# Fitting a minibinder to a NAC protein's mixed surface

How do you grip a site where greasy side chains, charges and backbone groups sit side by side? A binder has to cover the hydrophobic patches while finding partners for the polar groups it buries. That is the problem posed by a NAC transcription factor-like protein from Medicago truncatula, approached here with an 88-residue minibinder. Every structure below, and every gain, loss or tie, is a computational estimate rather than a measurement.

Target: MAVANAEVDLPAGFRFDPTDRQLVECYLTKKICNQPFPNAMSEFDVFQTEPWSLPAENRYSLEHRKYYFFDLRNRRFENMDARRAGNGEWRIVKRKEEFAHSNNQLIVIKNTYVYWIGQGNQALMTRWWMHEFVIGRIYDPARGSPVAAYRIFKI

Starting binder: MAKTVKIRLVLRDNDDGSDFVIAEKEIPVSSVTIDDKGKFTFDAKAEKEVRPLMEALAKLGADVEISIRPNDDGSPDIDIILGGWSRE

A model of the two together, with the target as the first chain:
């Protein structure tokens, strides 16, 4: 409901488009710590469908450009380098890009995937890319946090 | 004459670093304080005047930078700069 007079909102032509550091520091960290944050990202199991079928429900992100989700990581994978989603799979192209969190006891891990439709050696690479961000403690980075942030986009 | 402070809510375009003012209010200097964590405290009258701006800050401001700049009379102006947004 609009407040009478003087409501301030995002101007036309602006979209939600955080940098890697902003996504991690301002959104993922707060989500893990259960802290209030702007309502620009929703939870979604990003592996339940093909990328072109992702819901476009974030009113600050255009549904046809970049998608941003938290994922609670409930889905298990036998091979983290090839993760099924719909009729295809996300295949790793850049693993474990690490950078320091502003909290010196934490580390950020960025993984980059490209979506392939089909199975096995007959699969075809698409133009859909995914960044996965996980925050872990330096002493136990193997699992990371129970929540990940995802940026999904088409080149 | 009472001194005033101008408070602006500013979107910083992540693509080119340009600033776009989306709200602005002018209130007496004595009506506002900022702590070392960037938390604003307003008196009752000023709070009503800045409420739309502060509501937008809560809605849009995950990455917030506070910039304080002097105006012509030496009073501080305050820019609340919001990151995480891009202009098409």
């Amino acid at each position: 409901m609009a407040v009478a007079n003087a409501e301030v909102d995002l101007p036309a032509g602006f979209r939600f488009d955080p940098t890697d550091r902003q996504l991690v520091e301002c959104y993922l960290t707060k989500k893990i710590c259960n802290q209030p944050f702007p309502n620009a990202m929703s939870e979604f199991d990003v592996f339940q469908t093909e990328p072109w079928s992702l819901p476009a429900e974030n009113r600050y992100s255009l549904e046809h450009r970049k998608y941003y989700f938290f994922d609670l990581r409930n889905r298990r994978f036998e091979n983290m380098d090839a993760r099924r989603a719909g009729n295809g799979e996300w295949r790793i192209v850049k693993r474990k890009e690490e950078f320091a969190h502003s909290n010196n006891q934490l580390i950020v891990i960025k993984n980059t995937y490209v979506y392939w439709i089909g199975q096995g050696n007959q699969a075809l690479m698409t133009r859909w890319w995914m960044h996965e961000f996980v925050i872990g403690r330096i002493y136990d980075p193997a699992r990371g946090s129970p929540v990940a942030a995802y940026r999904i986009f088409k080149i | 004459m009472a001194k005033t402070v101008k408070i602006r809510l500013v979107l910083r375009d992540n693509d080119d670093g340009s600033d776009f003012v989306i709200a602005e209010k002018e209130i007496p200097v004595s009506s506002v304080t900022i702590d070392d964590k960037g938390k604003f405290t307003f008196d009752a009258k000023a709070e009503k005047e800045v409420r739309p701006l502060m509501e937008a800050l809560a809605k849009l401001g995950a990455d917030v930078e506070i910039s304080i700049r002097p105006n012509d009379d030496g009073s501080p102006d305050i820019d609340i700069i919001l990151g995480g947004w891009s202009r098409e």

The binder lays a helix and two strands against target residues A6 to F14, while its C-terminal strand pairs with the target's backbone from G13 to D17. Substitutions always refer to the binder, and each variant is built on the running best, initially the starting design.

## The helix and the C-terminal strand

Would you expect A56I, G84K and E88V to loosen the binder's modelled hold?

Result: Yes, it loosens greatly, and no reliable pose emerges. Binder A56 rests on target V8, G84 hydrogen-bonds through its backbone to target D17 and Q22, and E88 pairs with target G13. Isoleucine and lysine both add bulk at close contacts, so crowding is a plausible cause.

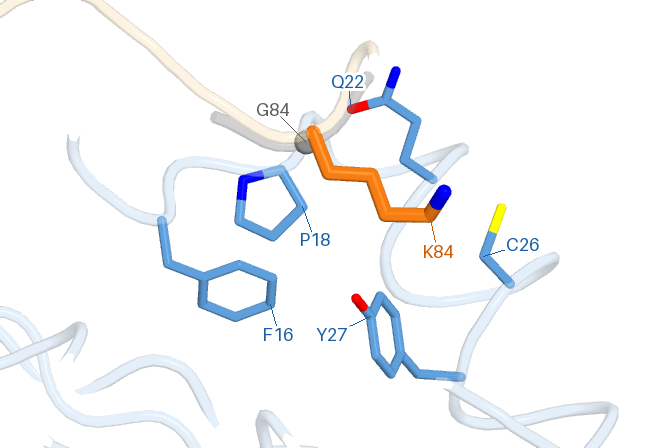
G84K near target F16, P18 and Q22, with the old side chain gray, the new one orange and target residues blue. Dashes in these pictures mark polar contacts in a single prediction; the text counts only contacts that most of the models share.

Is L60F, G83S and E88V a predicted upgrade over the running best?

Result: Yes, it's an upgrade. At binder position 60, the phenyl ring keeps leucine's contacts with target L10 and Y60 and also reaches D9. Glycine 83 only grazes target Q22, whereas serine hydrogen-bonds to it. V88 retains the backbone bond to target G13 and adds packing against G13 and R65. Binder F20 loses target P11, and K59 its salt bridge to target D9, but the net effect is favourable. The three substitutions share the credit and carry forward.

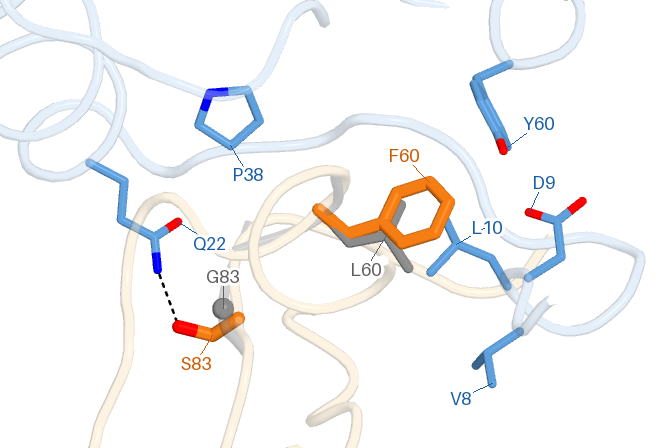
L60F and G83S with target D9, L10, Q22 and Y60.

Do N14D, G84R and W85F bring about stronger predicted binding?

Result: No, it weakens sharply, leaving the placement uncertain. Binder W85 spans target L10, R15, F16 and Y60, and a smaller ring probably covers less. N14 hydrogen-bonds to target Q22 and the D17 backbone, where aspartate would bring a negative charge and no side-chain donor. G84 again gains a long side chain.

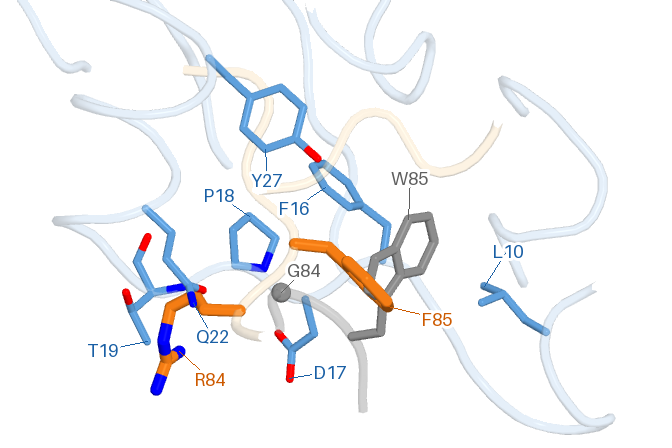
W85F and G84R, overlaid on the earlier pose, with target L10, F16, D17 and Q22.

L9I, K59I, A62V and R87A: keep or toss, going by predicted binding?

Result: Toss; it worsens badly, with no trustworthy complex to inspect. Isoleucine cannot replace binder K59's salt bridge to target E7, and alanine likely gives up R87's packing on target F14. Valine may crowd target Y27 and P38, where A62 sits. Binder L9 only brushes target V8.

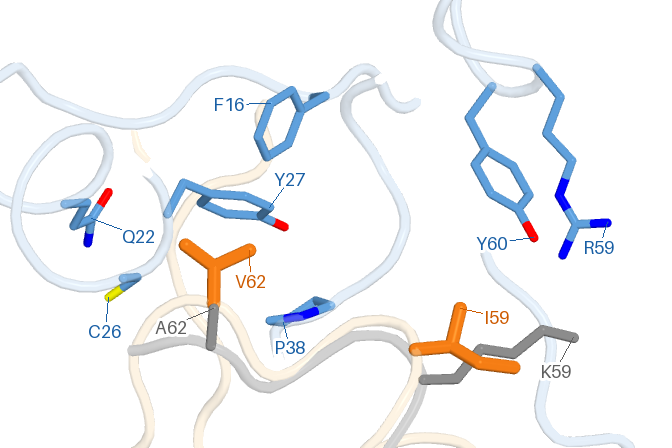
A62V and K59I with target Y27, P38, R59 and Y60.

Are D13L, F60L, G84Q and R87H favourable or unfavourable for computed binding?

Result: Strongly unfavourable, and the pose is unresolved. Binder D13 and R87 both lie against target F14, so that ring has two neighbours changed at once. The starting design docks with leucine at 60, making the reversion an unlikely sole cause. Suspicion falls again on replacing G84.

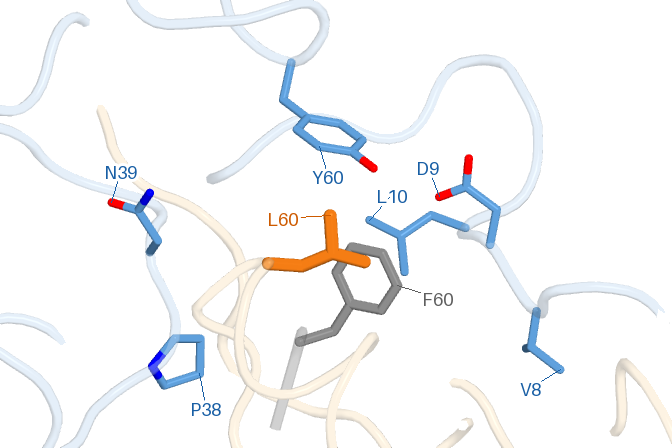
F60L, overlaid on the earlier pose, with target D9, L10 and Y60.

Is the S83Q, G84M, S86D, V88Q variant predicted to bind more tightly?

Result: No; binding is far weaker, without a dependable pose. Binder S86 hydrogen-bonds to target D17, so aspartate would swap a partner for a like charge. Longer side chains at 83 and 84 may disturb the bonds to target Q22 and D17, while Q88 makes the packing by target G13 more polar.

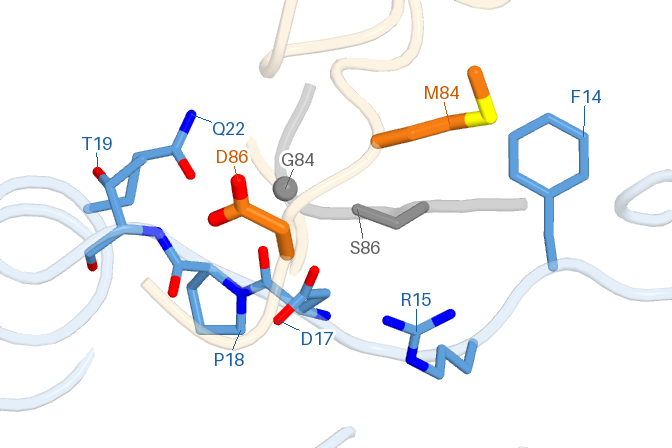
S86D and G84M, overlaid on the earlier pose, with target R15, D17 and Q22.

## Around the target's V8 to F14 stretch

Would you expect L11I, A56F, F60E and G61N to loosen the modelled hold?

Result: Yes, considerably. Binder E60 gives up the ring's packing and puts a negative charge beside target D9, a likely penalty. I11 loses target L10. F56 spreads across target V8, D9 and L10, and N61 packs against target P36 and P38, but binder I22 and A62 lose their packing. Fresh contacts need not repay those they displace.

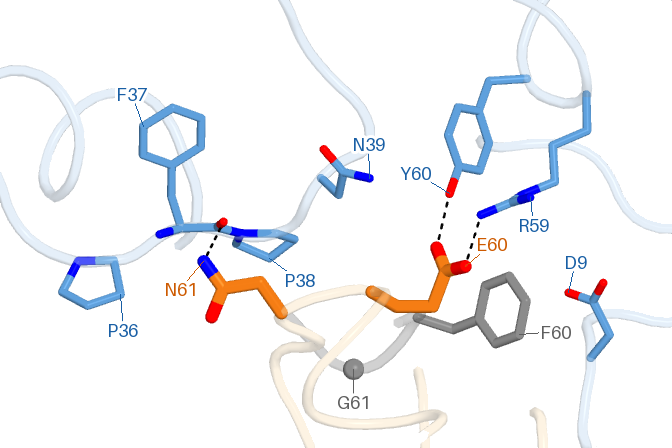
F60E and G61N with target D9, P36, P38 and Y60, the old binder overlaid on the new pose.

Is L9N, N14S and P52V a predicted upgrade?

Result: No, it's a steep downgrade, with no clear docking. Serine may be too short to bridge target D17 and Q22 as binder N14 does. L9N makes a hydrophobic strand position polar, possibly unsettling the fold, and P52V alters the helix where it meets target N5.

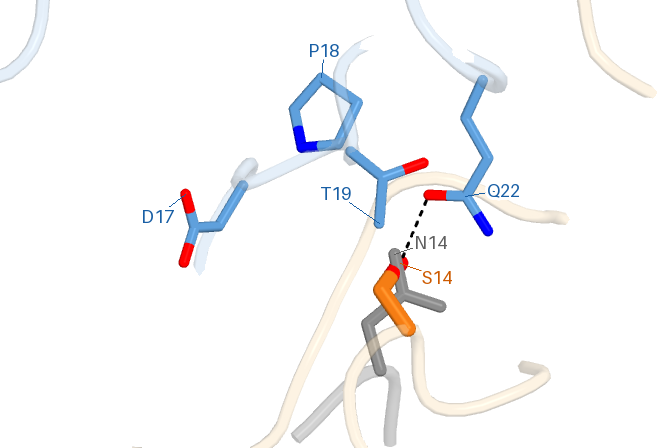
N14S with target D17, P18, T19 and Q22.

Do L9P, L11F, F20P and R87Y bring about stronger predicted binding?

Result: No, it falls far, and the model cannot place the binder reliably. Proline lacks a backbone NH, so putting it into two strands probably damages the sheet. Binder L11, F20 and R87 also all touch target F14, and each changes shape.

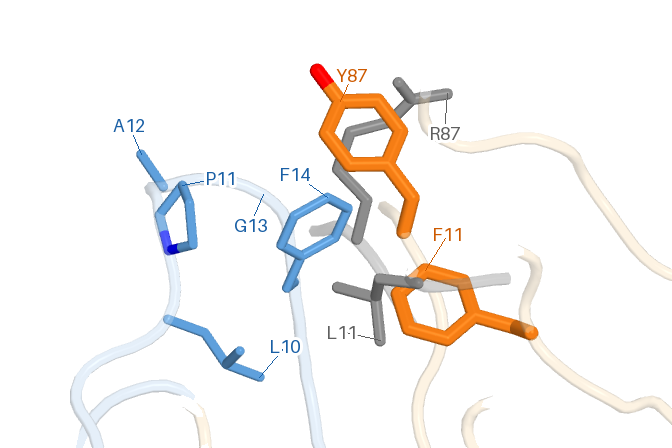
R87Y and L11F with target L10, P11 and F14.

F20L, I22V, E49Y and S86E: keep or toss, on the predictions?

Result: Toss; binding is much worse and the pose undetermined. Binder F20 covers target F14, and I22 covers V8 and P11, so shrinking both may leave gaps. S86E again offers target D17 an acid in place of a hydroxyl. Binder E49 hardly reaches target N5.

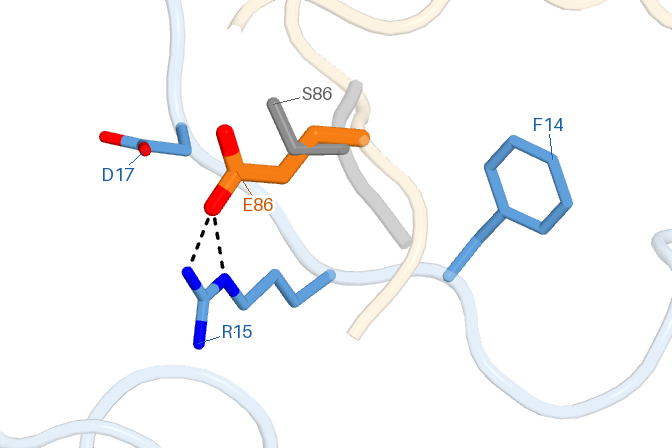
S86E with target F14, R15 and D17.

Are L11F, E49L and F60A favourable or unfavourable in the model?

Result: Very unfavourable, with no convincing pose. Alanine removes the ring that meets target D9, L10 and Y60. Phenylalanine may be too bulky for binder L11's place among target L10, P11 and F14. E49L lies at the fringe.

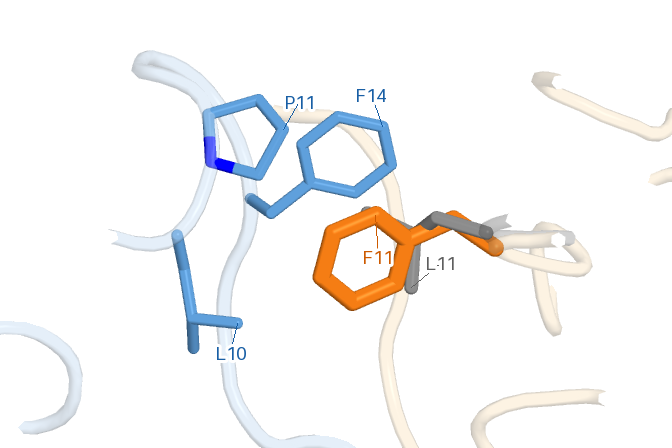
L11F with target L10, P11 and F14.

Is the L11Y, N14D, F20L, F60N variant expected to bind more tightly?

Result: No; binding is far weaker, and no firm pose appears. Binder positions 11, 20 and 60 all supply hydrophobic packing around target L10 and F14, and here they grow, shrink and turn polar, respectively. N14D again places an acid near target D17. Any of these could contribute.

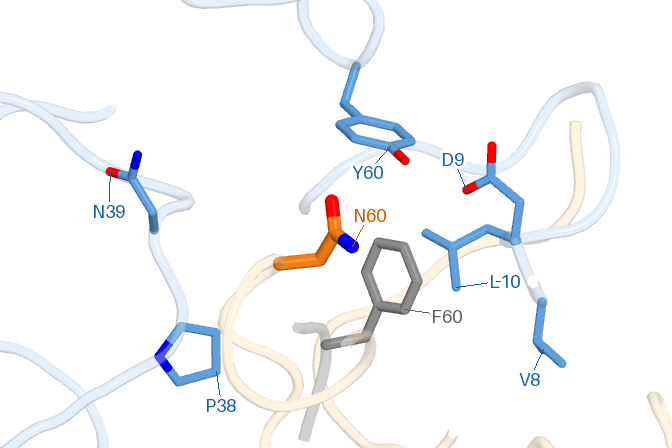
F60N, overlaid on the earlier pose, with target D9, L10 and Y60.

## Charges and the rim of the interface

Would you expect D15R, I22L, L53I and K59R to loosen the modelled hold?

Result: No, they tighten it. Binder D15 sits near the like-charged target D17; arginine removes that repulsion, though it scarcely touches D17. The binder's new R59 keeps the salt bridge to target E7 and adds a hydrogen bond to target Y60, despite approaching the target's own R59. L22 preserves the packing on target V8 and P11, and position 53 still only skims V8. The arginines are the likelier contributors, though neither is tested alone. All four join the running best.

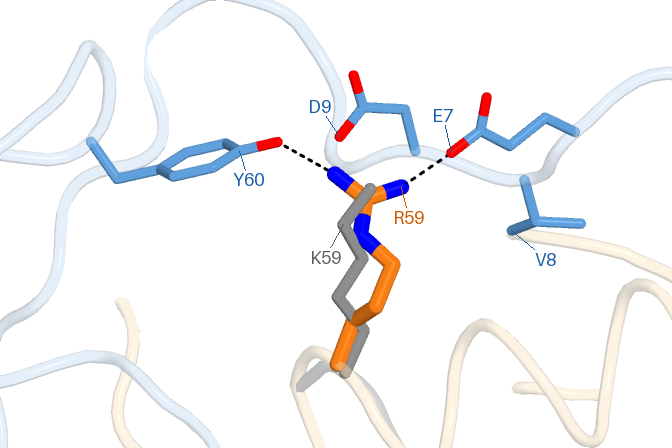
K59R with target E7, V8, D9 and Y60.

Is K45E, E47R and S67K a predicted upgrade?

Result: No, it's a sideways move. None of these binder positions has a lasting contact with the target before or after, which probably explains why even charge reversals matter so little. The running best stands.

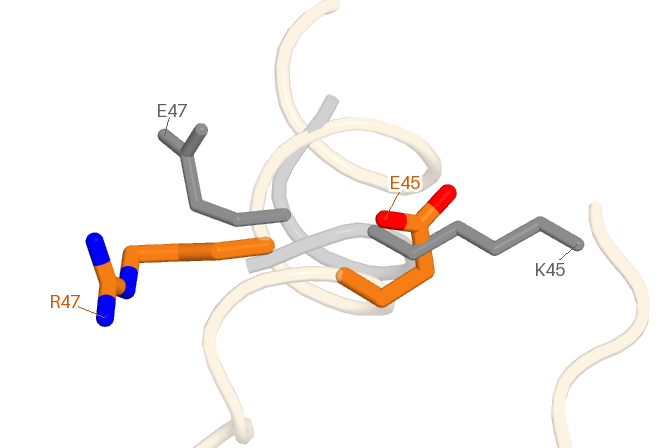
K45E and E47R, with no target residue near enough to show.

Do F20I, S30D and E49L bring about stronger predicted binding?

Result: No; it roughly matches the running best, so they are not adopted. Binder I20 keeps target F14 and adds P11, suggesting that aromaticity is dispensable here. Position 30 stays clear of the target, and 49 still just grazes target N5. That makes E49L an unlikely culprit in its earlier appearance.

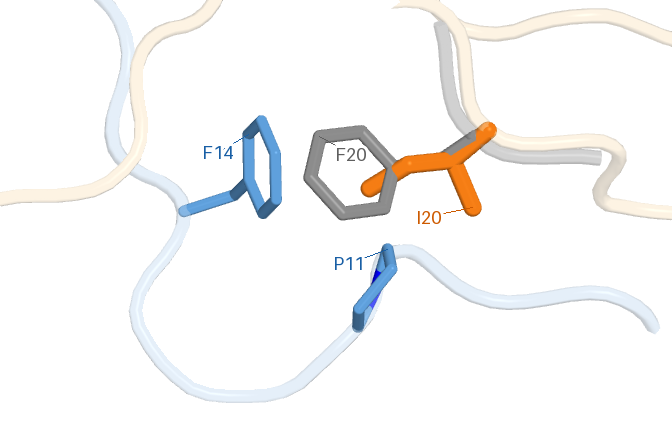
F20I with target P11 and F14.

## The helix end and its neighbouring loops

E49H, A62M, D63E and S83T: keep or toss, for predicted binding?

Result: Toss; it worsens markedly. Binder M62 trades target P38 for F16, P18, Q22 and C26 while keeping Y27. E63 retains aspartate's salt bridge to target R21 but loses Q22, and binder R59 and F60 both lose target Y60. T83 keeps its hydrogen bond, and H49 has no lasting contact. The longer side chains at 62 and 63 may be levering the helix end away.

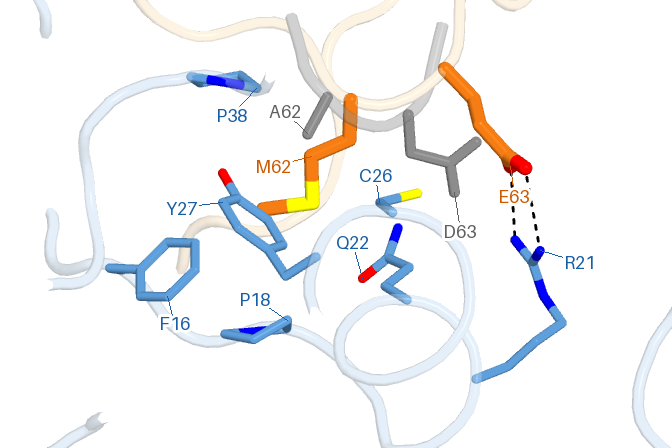
A62M and D63E with target R21, Q22, C26, Y27 and P38.

Are L11G, L22E, F60V and S83E favourable or unfavourable for computed binding?

Result: Deeply unfavourable, with no credible pose. Glycine strips out the side chain touching target P11 and F14, while E22 brings charge to the hydrophobic target V8 and P11. V60 likely falls short of the ring's reach, and E83 replaces the hydroxyl bonded to target Q22.

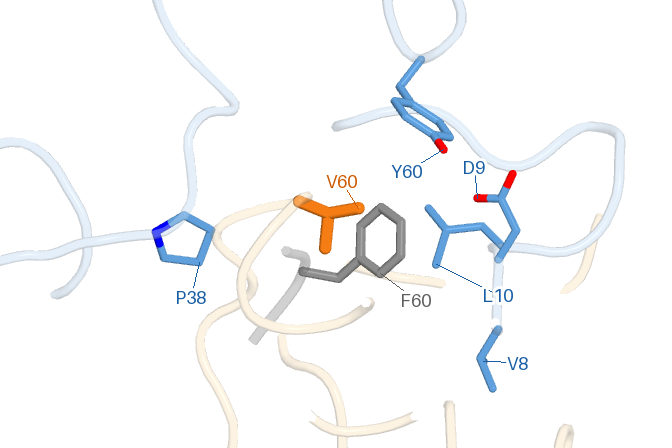
F60V, overlaid on the earlier pose, with target D9, L10 and Y60.

Is the K25D, R59M, F60Y, D63T variant predicted to bind more tightly?

Result: No; binding is much weaker, and the pose shifts. Binder M59 loses the links to target E7 and Y60, while T63 loses target R21 and Q22. The binder's new tyrosine hydrogen-bonds to target D9 and the V8 backbone but leaves target Y60. Binder D25 exchanges target N5 for M1 and A2, and A62 lifts off target Y27 and P38. The new hydrogen bonds apparently cannot offset these losses.

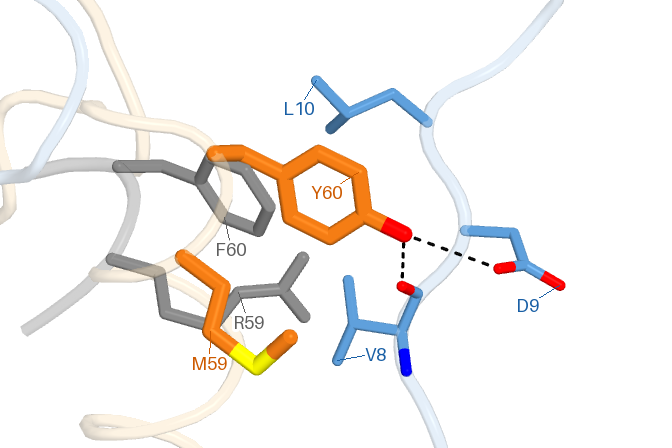
F60Y and R59M with target V8, D9 and L10, the old binder overlaid on the new pose.

## What this target wants

The best design carries D15R, I22L, L53I, K59R, L60F, G83S and E88V. It is predicted to bind better than the start, with a confidently modelled interface.

Final binder: MAKTVKIRLVLRDNRDGSDFVLAEKEIPVSSVTIDDKGKFTFDAKAEKEVRPIMEALARFGADVEISIRPNDDGSPDIDIILSGWSRV

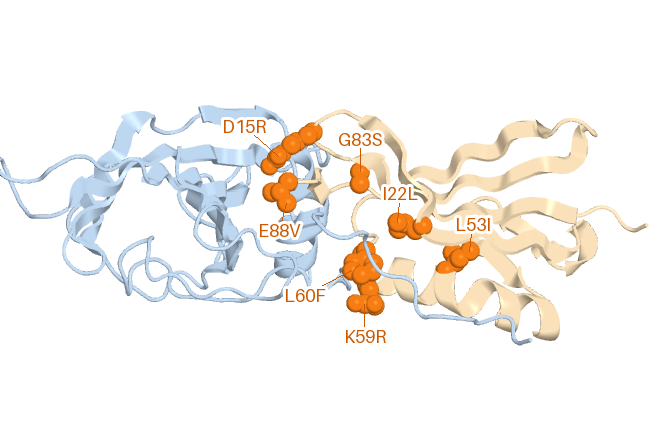
The final complex, target pale blue and binder pale orange, with side chains that differ from the start as orange spheres.

Because substitutions come in groups, preferences at single positions are inferences. The predictions favour well-fitted hydrophobic cover for target V8, L10, P11, F14, F16 and Y60: leucine at binder position 11, phenylalanine or isoleucine at 20, leucine or isoleucine at 22, phenylalanine at 60 and tryptophan at 85.

They also favour backbone pairing through binder positions 84, 86 and 88. Every variant that replaces G84 fares badly, as do those enlarging A56 or A62, so these are best left small.

Among polar contacts, the models prefer a basic residue at binder 59 for target E7, D63 for target R21 and Q22, N14 and S83 for target Q22, and S86 for target D17. They disfavour acids facing target D9 or D17, prolines within the binder's strands, and added bulk that displaces existing contacts.